# Designing a minibinder for a bacterial elongation factor EFG domain-containing protein

Target sequence: MKLSVVTPDEYFGTVSGDIASRRGHIVDSELRGVVRVITAEVPLSEMFGYTTVLRSMTQGRATSSMEPAEYRVMPDSLKDAVLADV

Starting binder: SYLWHKKAVRILDVFLRELDKNAGYYPPDLVRFVRNNVRRIRKMAADPSYSEKEILNSGDRFLRDLGKLIKGTEDEDAKELARNAVGYVYQL

Predicted structure:
Amino acid sequence: MKLSVVTPDEYFGTVSGDIASRRGHIVDSELRGVVRVITAEVPLSEMFGYTTVLRSMTQGRATSSMEPAEYRVMPDSLKDAVLADV
Amino acid sequence: SYLWHKKAVRILDVFLRELDKNAGYYPPDLVRFVRNNVRRIRKMAADPSYSEKEILNSGDRFLRDLGKLIKGTEDEDAKELARNAVGYVYQL
């Protein structure tokens, strides 16, 4: 599962450490001003409750999105809930 | 095939286990909906009278119904569960 996280840079260490604890691997990170964009690969079984934990770790200031590593046909009604804006 | 069906059952069993372990993060009605549908698909996958195509079609129908159920939600935890459900169905 491909995970994307946008967070204030001050939380980069905390967010990265949590991703690693979930057996995740950071593929890329980009600092854009005071905001860090993290791309990671994380096992799907580790992604339950992630939104709540990320919100807690970043005082509600981060967002995340997840995509399957391989895209298949998806009902339109799910696209808004599942796919991140690019 | 026999091996495909065994893999499908294992994938759905993992999903059910993680869903129940983590149910507290999500609205109870949504958890019930997902659990009931995944159990139904798992029962089909364990029954040799169902083809791979029939089981995959059932998974696609589940995802369609899930999308309708959560359409327009602003609940980020509900969206996370929906994304995870897509992930597990796509492993089939």

All structures and binding outcomes here come from computational prediction, not measurement.

## Binder helices 4 and 1

Q: A variant combines E76R, A82W and R83K in binder helix 4. E76 grazes target T51, A82 grazes target L78 and V82, and R83 rests against target M66 and V82. Is it predicted to bind better or worse than the starting design?

A: Far worse, and it cannot be placed reliably on the target. Tryptophan may be too bulky at position 82, but the three mutations cannot be judged separately. The starting design stays.

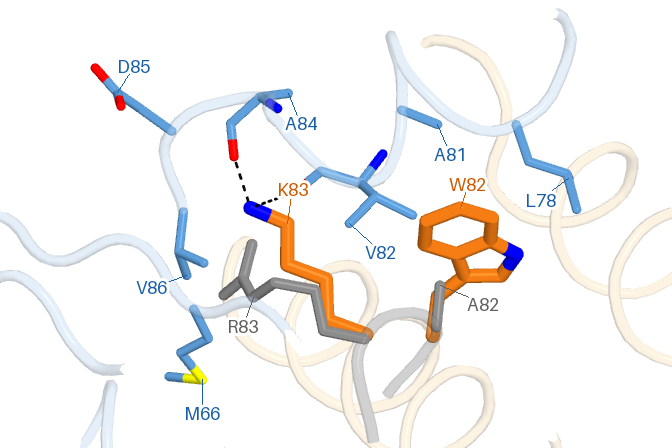
R83K and A82W near target M66, L78 and V82, with old side chains gray, new ones orange and target residues blue. In every panel, a dashed line is a polar contact in that particular model; the description keeps to bonds found in a majority of the models.

Q: Binder E18, in helix 1, lies against target S45 and F48. Is predicted binding gained or reduced with E18L?

A: Gained. Leucine keeps the same partners, and binder Y90 gains a backbone hydrogen bond to target R72. A nonpolar side chain probably suits the F48 ring better than a carboxylate. E18L is carried forward.

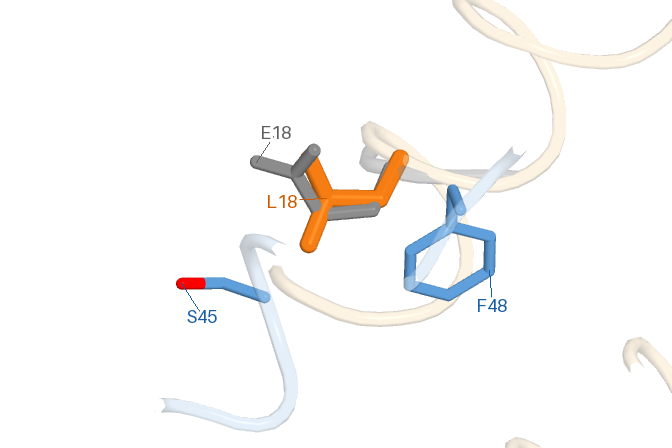
E18L beside target S45 and F48.

Q: Binder L18 now meets target S45 and F48. What is the predicted effect of L18V?

A: Negative. Valine reaches both residues, but binder E80 loses its packing against target Y50, and binder Y90 against target P68. Shorter and less suited to a helix, valine may seat the binder less well. Leucine stays.

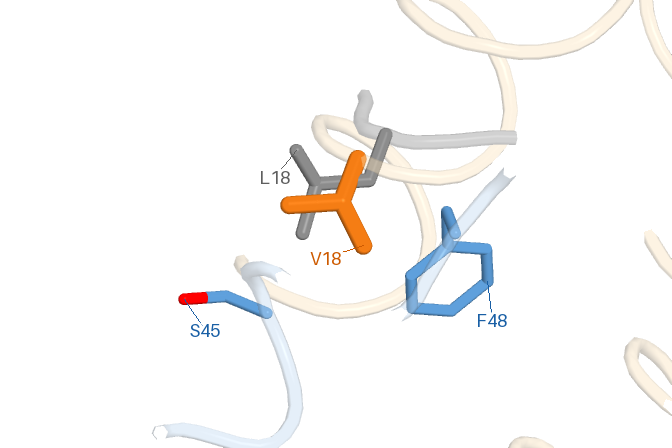
L18V beside target S45 and F48.

Q: Binder E80, in helix 4, hydrogen-bonds to the backbone of target G49, Y50 and T51, and to the T51 side chain. Is E80L estimated to strengthen, weaken or preserve binding?

A: Weaken it greatly, by this estimate, leaving no dependable binding arrangement. Leucine's side chain cannot hydrogen-bond, so the target's backbone groups probably lose their partner. E80 stays.

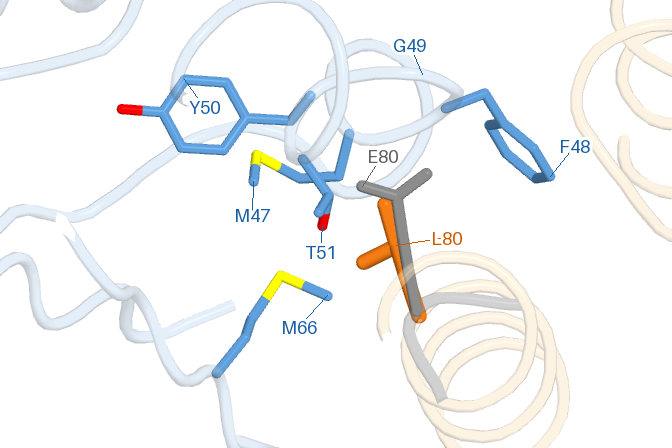
E80L near target G49, Y50 and T51, with the variant laid onto the earlier design's pose.

Q: Binder K79, also in helix 4, leans on target A81. What does K79R do to predicted affinity?

A: Leaves it about where it was. Arginine keeps the charge but makes no consistent target contact, suggesting that the A81 contact contributes little. K79 stays.

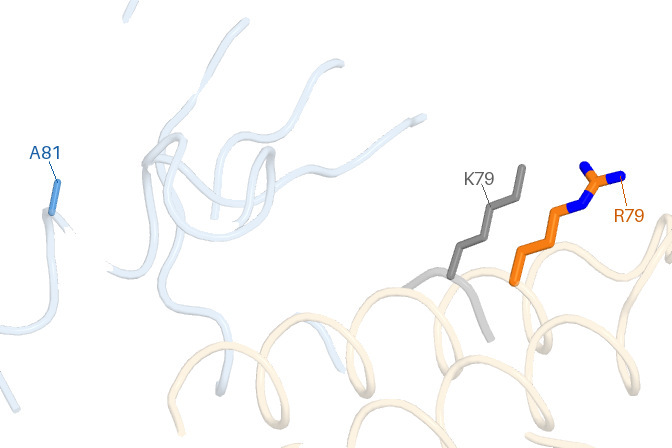
K79R near target A81.

## Helix 3 and the target's C-terminal stretch

Q: Binder K68, in helix 3, only brushes target S77. Is K68T a favourable change for predicted binding?

A: It is neutral. Threonine brushes S77 too, so neither length nor charge seems important at this peripheral position. The mutation is not kept.

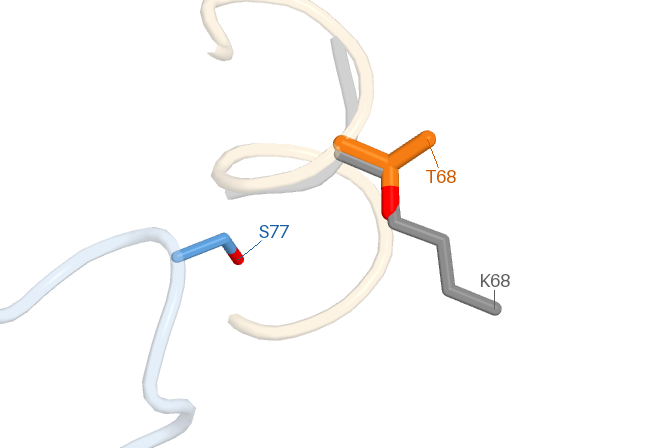
K68T near target S77.

Q: Binder L66, in helix 3, has only a glancing contact with target L78. Should L66M bind better or worse than the best design so far?

A: Worse; predicted binding drops. Methionine has no lasting target contact, and binder L63, R64 and K79 lose their contacts with target L78, P75 and A81, respectively. Leucine may help hold the binder's helices in position. It stays.

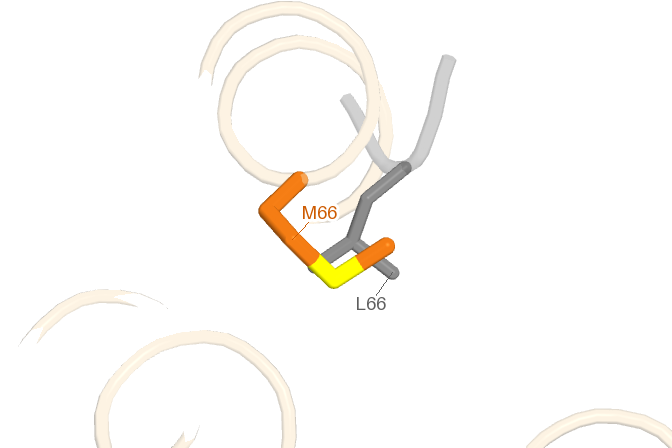
L66M, with the old binder laid onto the new pose and no target residue close enough to draw.

Q: Is modelled binding gained or reduced when the same binder leucine, just touching target L78, is changed by L66E?

A: Sharply reduced. Glutamate finds no regular partner and the binder shifts, parting its R64, K79 and R83 from target P75, A81 and M66, respectively. If L66 supports the fold, a charge would plausibly disturb it more than methionine does. L66 stays.

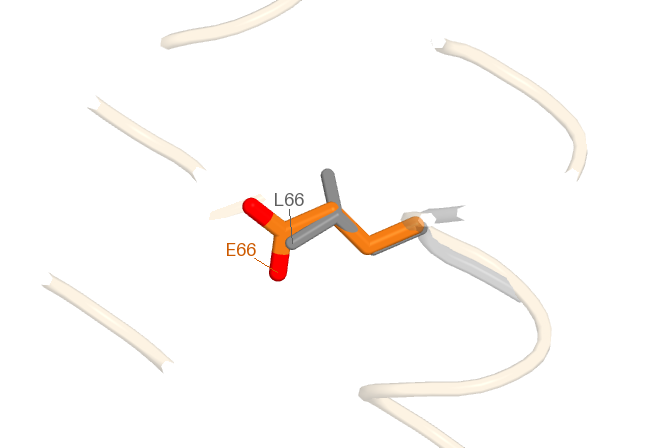
L66E, with the old binder laid onto the new pose and no target residue within drawing range.

Q: Binder R64, in helix 3, contacts target P75. In helix 4, D77 hydrogen-bonds to target T52 and forms a salt bridge with target R55, while R83 meets target M66 and V82. What is the predicted effect of R64K, D77Y and R83E together?

A: Strongly negative. K64 merely skims target L78, Y77 lies against target T51 and T52 without the polar links, and E83 keeps only target M66. Binder N84 and Y90 also lose hydrogen bonds to the target backbone. The lost salt bridge and the charge reversal at 83 are both plausible causes, but neither is isolated. None is kept.

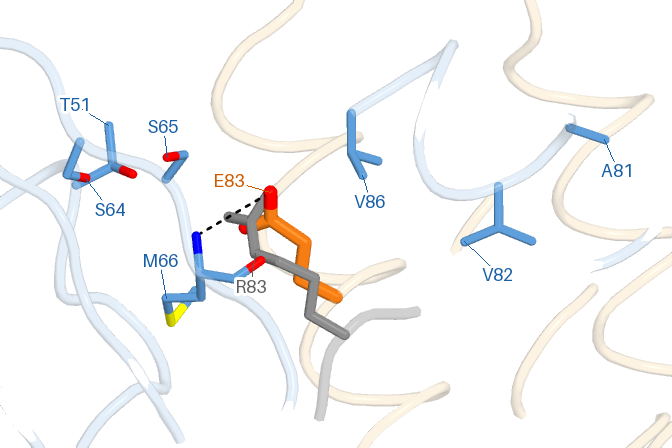
R83E near target S65, M66, V82 and V86.

## Around target F48 and M66

Q: Back in helix 1, binder L18 sits against target S45 and F48. Is L18M estimated to strengthen, weaken or preserve binding?

A: Weaken it, by this estimate. Methionine has the same partners, so the contacts do not explain the drop. Together with the valine result, it suggests that leucine's shape matters as well as its nonpolar character. L18 stays.

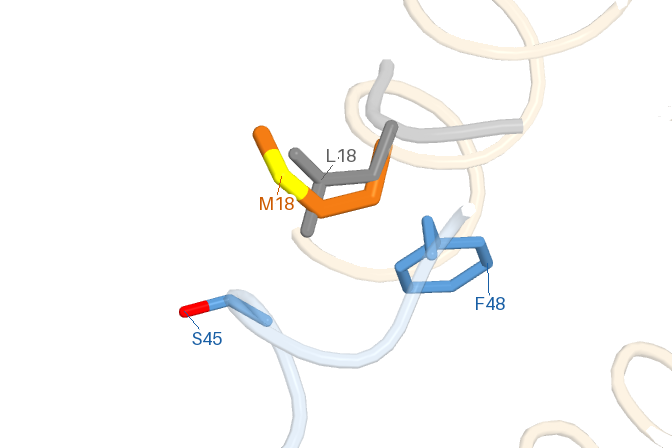
L18M beside target S45 and F48.

Q: Binder D60 and R61, in helix 3, have no consistent target contact. N84, in helix 4, touches target L44 and F48 and hydrogen-bonds to the target M47 backbone. What do D60W, R61H and N84L together do to predicted affinity?

A: Raise it. W60 reaches target P75 and L78, L84 nestles among target M47, F48 and M66, and H61 stays clear of the target. Binder R64 moves from target P75 to L78, while binder L63 and K79 lose contacts. Added nonpolar burial probably outweighs the lost hydrogen bond, though no single mutation can take the credit. All three are carried forward.

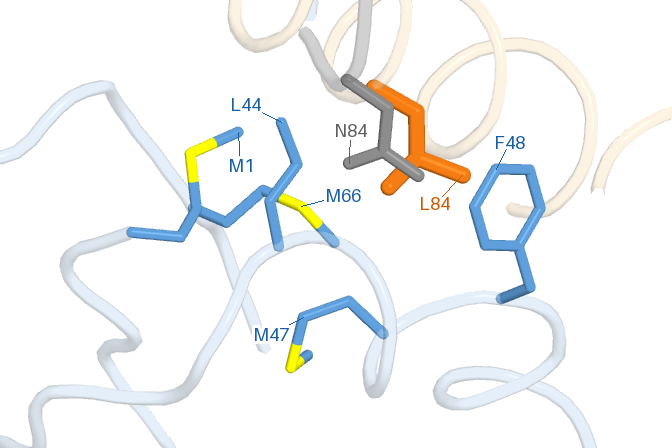
N84L among target L44, M47, F48 and M66.

Q: Binder R83 now lies along target M66 and V86. Is R83I predicted to be favourable?

A: Neither favourable nor harmful. Isoleucine contacts target M1 and M66, while binder V86 leaves target V82 and binder Y90 loses its backbone hydrogen bond to target R72. The positive charge appears dispensable, although gains and losses may cancel. R83 stays.

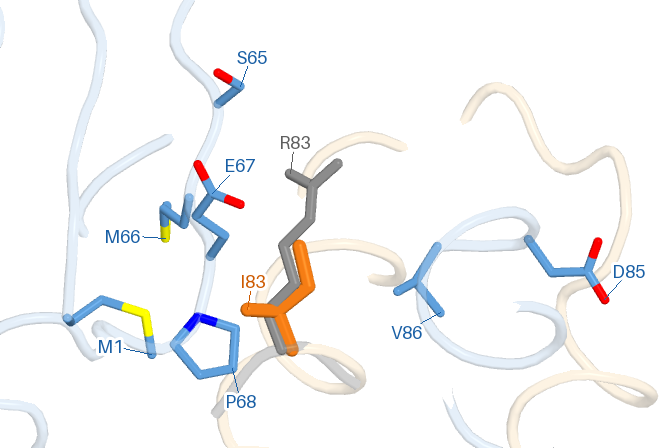
R83I near target M1, M66 and V86.

Q: Binder Y88, in helix 4, presses against target L44 and F48. Is the Y88A variant expected to bind better or worse than the best design so far?

A: Better; predicted binding improves. Alanine hardly reaches L44, but binder L84 now settles against it, while binder V86 loses target V82. The ring may have been crowding this patch, so a contact is not necessarily a benefit. Y88A is carried forward.

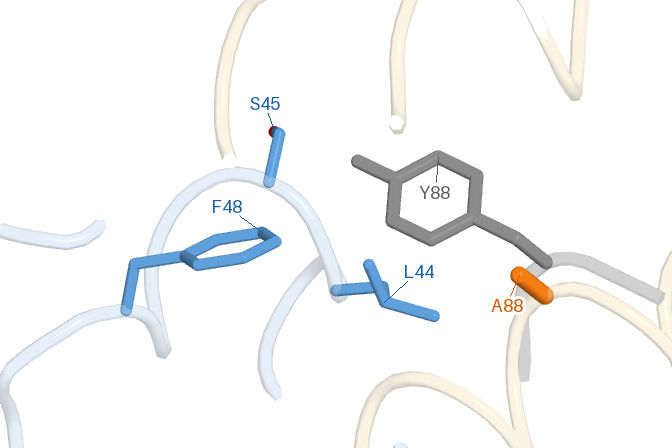
Y88A near target L44, S45 and F48.

## The target's G49–T52 stretch and the surrounding surface

Q: Binder E80 still hydrogen-bonds to the target's G49–T51 backbone and T51 side chain. Is predicted binding gained or reduced with E80M?

A: Greatly reduced. Methionine lies against target M66 instead, and binder I70 loses target V86. A hydrogen bond gained between binder D77 and target T52 does not compensate. As with leucine, nonpolar packing apparently cannot replace the carboxylate. E80 stays.

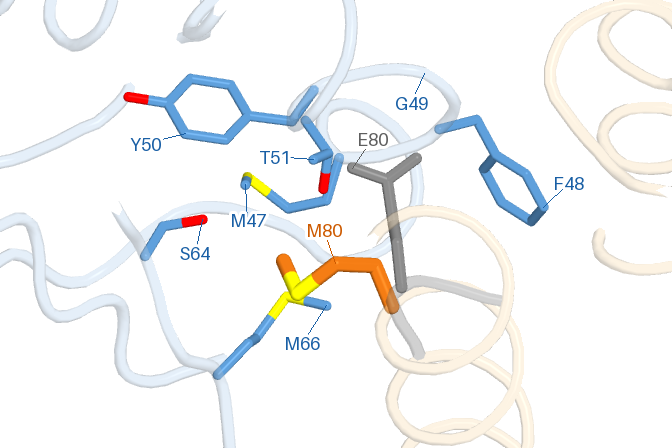
M80 replacing E80 near target G49, Y50, T51 and M66.

Q: Binder Y25, in helix 1, covers target G49 and T52. What is the computed effect of Y25F?

A: Neutral. Phenylalanine covers the same residues, suggesting that the ring makes the contact and the hydroxyl adds little. Y25 stays.

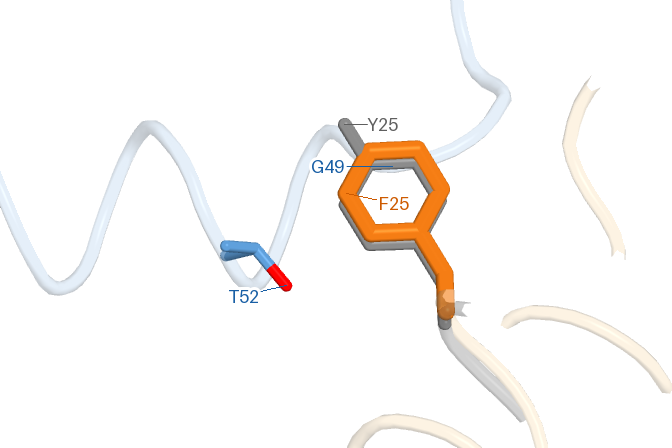
Y25F beside target G49 and T52.

Q: Binder R64, in helix 3, now rests on target L78 and A81. Is R64K alone estimated to strengthen, weaken or preserve binding?

A: Roughly preserve it, by this estimate. Lysine only skims target L78 and V82, so arginine's closer fit seems to matter little. This also makes R64K a less likely cause of the earlier drop alongside D77Y and R83E, although the surrounding design has changed. R64 stays.

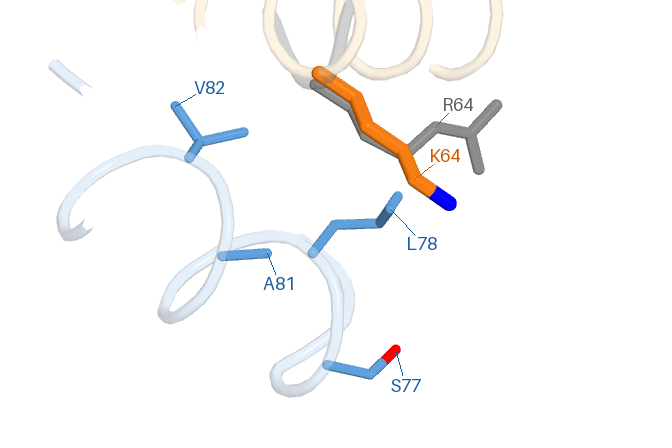
R64K near target L78, A81 and V82.

Q: Binder E80 reaches the target's G49–T51 backbone and T51 side chain. What does E80D do to predicted affinity?

A: Reduces it greatly. Aspartate hydrogen-bonds to T51 and touches target M66, but the backbone bonds vanish. Binder D77 and L92 gain hydrogen bonds to target T52 and R72, while binder I70 and R83 lose target V86 and S65. The charge is unchanged, so a side chain one carbon shorter probably cannot reach the backbone. E80 stays.

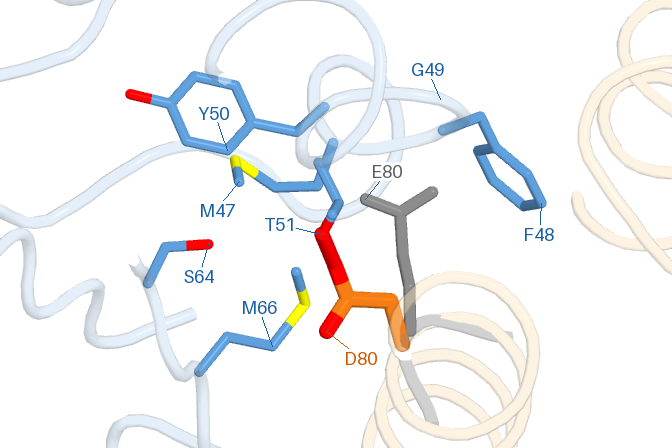
E80D near target G49, Y50, T51 and M66.

Q: Binder R83 runs along target S65, M66 and V86. Is R83F a favourable change for predicted binding?

A: No, unfavourable. Phenylalanine keeps target M66 and V86 but not S65. Binder I70 loses target V86, and binder E80 now touches target M66. Since isoleucine was tolerated in an earlier design, the rigid ring is a likelier problem than the lost charge. R83 stays.

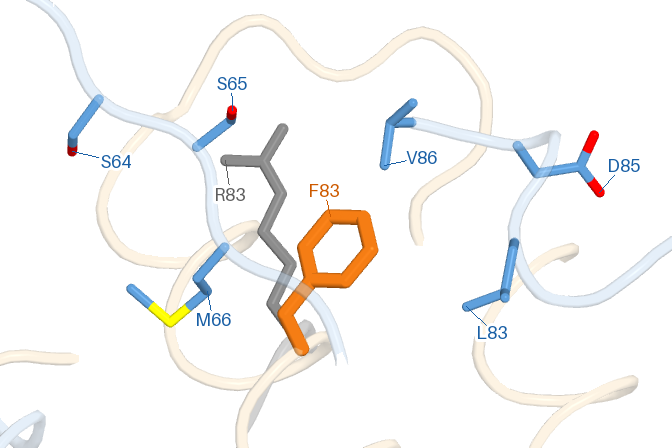
R83F near target S65, M66 and V86.

Q: Binder L19, in helix 1, grazes target F48. In helix 4, G87 lightly touches target M1, L44 and P68, and A88 brushes target L44. Should a variant with L19K, G87A and A88V bind better or worse than the best design so far?

A: Far worse, by prediction, with no trustworthy placement on the target. Lysine may bring a charge into a nonpolar region, and the larger residues at 87 and 88 may crowd L44, but their effects cannot be separated. None is kept.

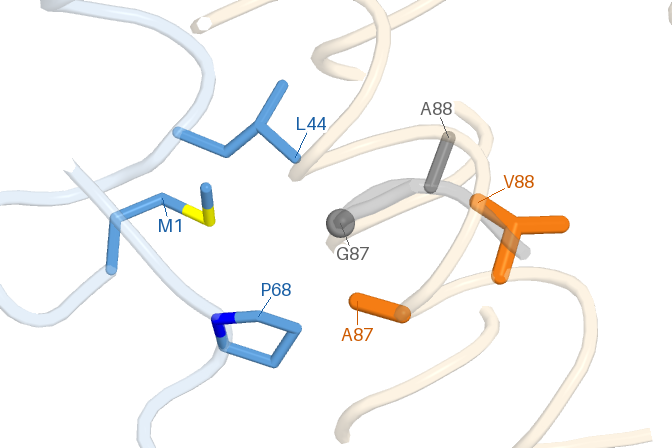
G87A and A88V near target M1, L44 and P68, with the variant laid onto the earlier design's pose.

## What this target wants

The best design overall carries E18L, D60W, R61H, N84L and Y88A. It is predicted to bind far better than the starting design, with a confidently modelled interface.

Final binder: SYLWHKKAVRILDVFLRLLDKNAGYYPPDLVRFVRNNVRRIRKMAADPSYSEKEILNSGWHFLRDLGKLIKGTEDEDAKELARLAVGAVYQL

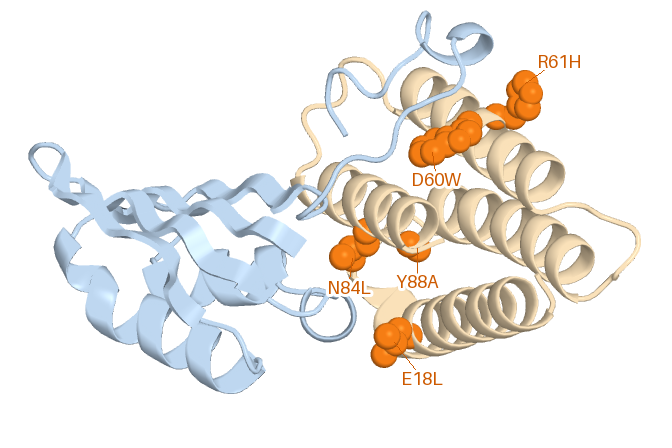
The whole final complex, with the target pale blue, the binder pale orange and side chains that differ from the start as orange spheres.

The predictions favor glutamate at binder position 80, with the length and hydrogen-bonding ability to engage the target's G49–T51 backbone. Leucine, methionine and aspartate all fare far worse. Nearby, binder D77 pairs with target R55, though it was never mutated alone.

Around target F48, the predictions favor well-fitted, largely nonpolar packing. Binder F15, L18, N22, Y26 and L84 surround the ring. Leucine is preferred at 18 over glutamate, valine and methionine, and small alanine at 88 over tyrosine. Either tyrosine or phenylalanine serves at 25.

Toward the target's C-terminus, binder W60 covers target M74, P75 and L78, although its benefit is known only in combination with H61 and L84. Binder Y90, never mutated, meets target P68, Y71 and M74. Binder positions 64, 68 and 79 tolerate the substitutions tried singly, and 83 accepts arginine or isoleucine.

The predictions argue against shortening E80 or making it nonpolar, putting phenylalanine at 83, restoring tyrosine at 88, and replacing binder L66 with methionine or especially glutamate, even though it hardly meets the target.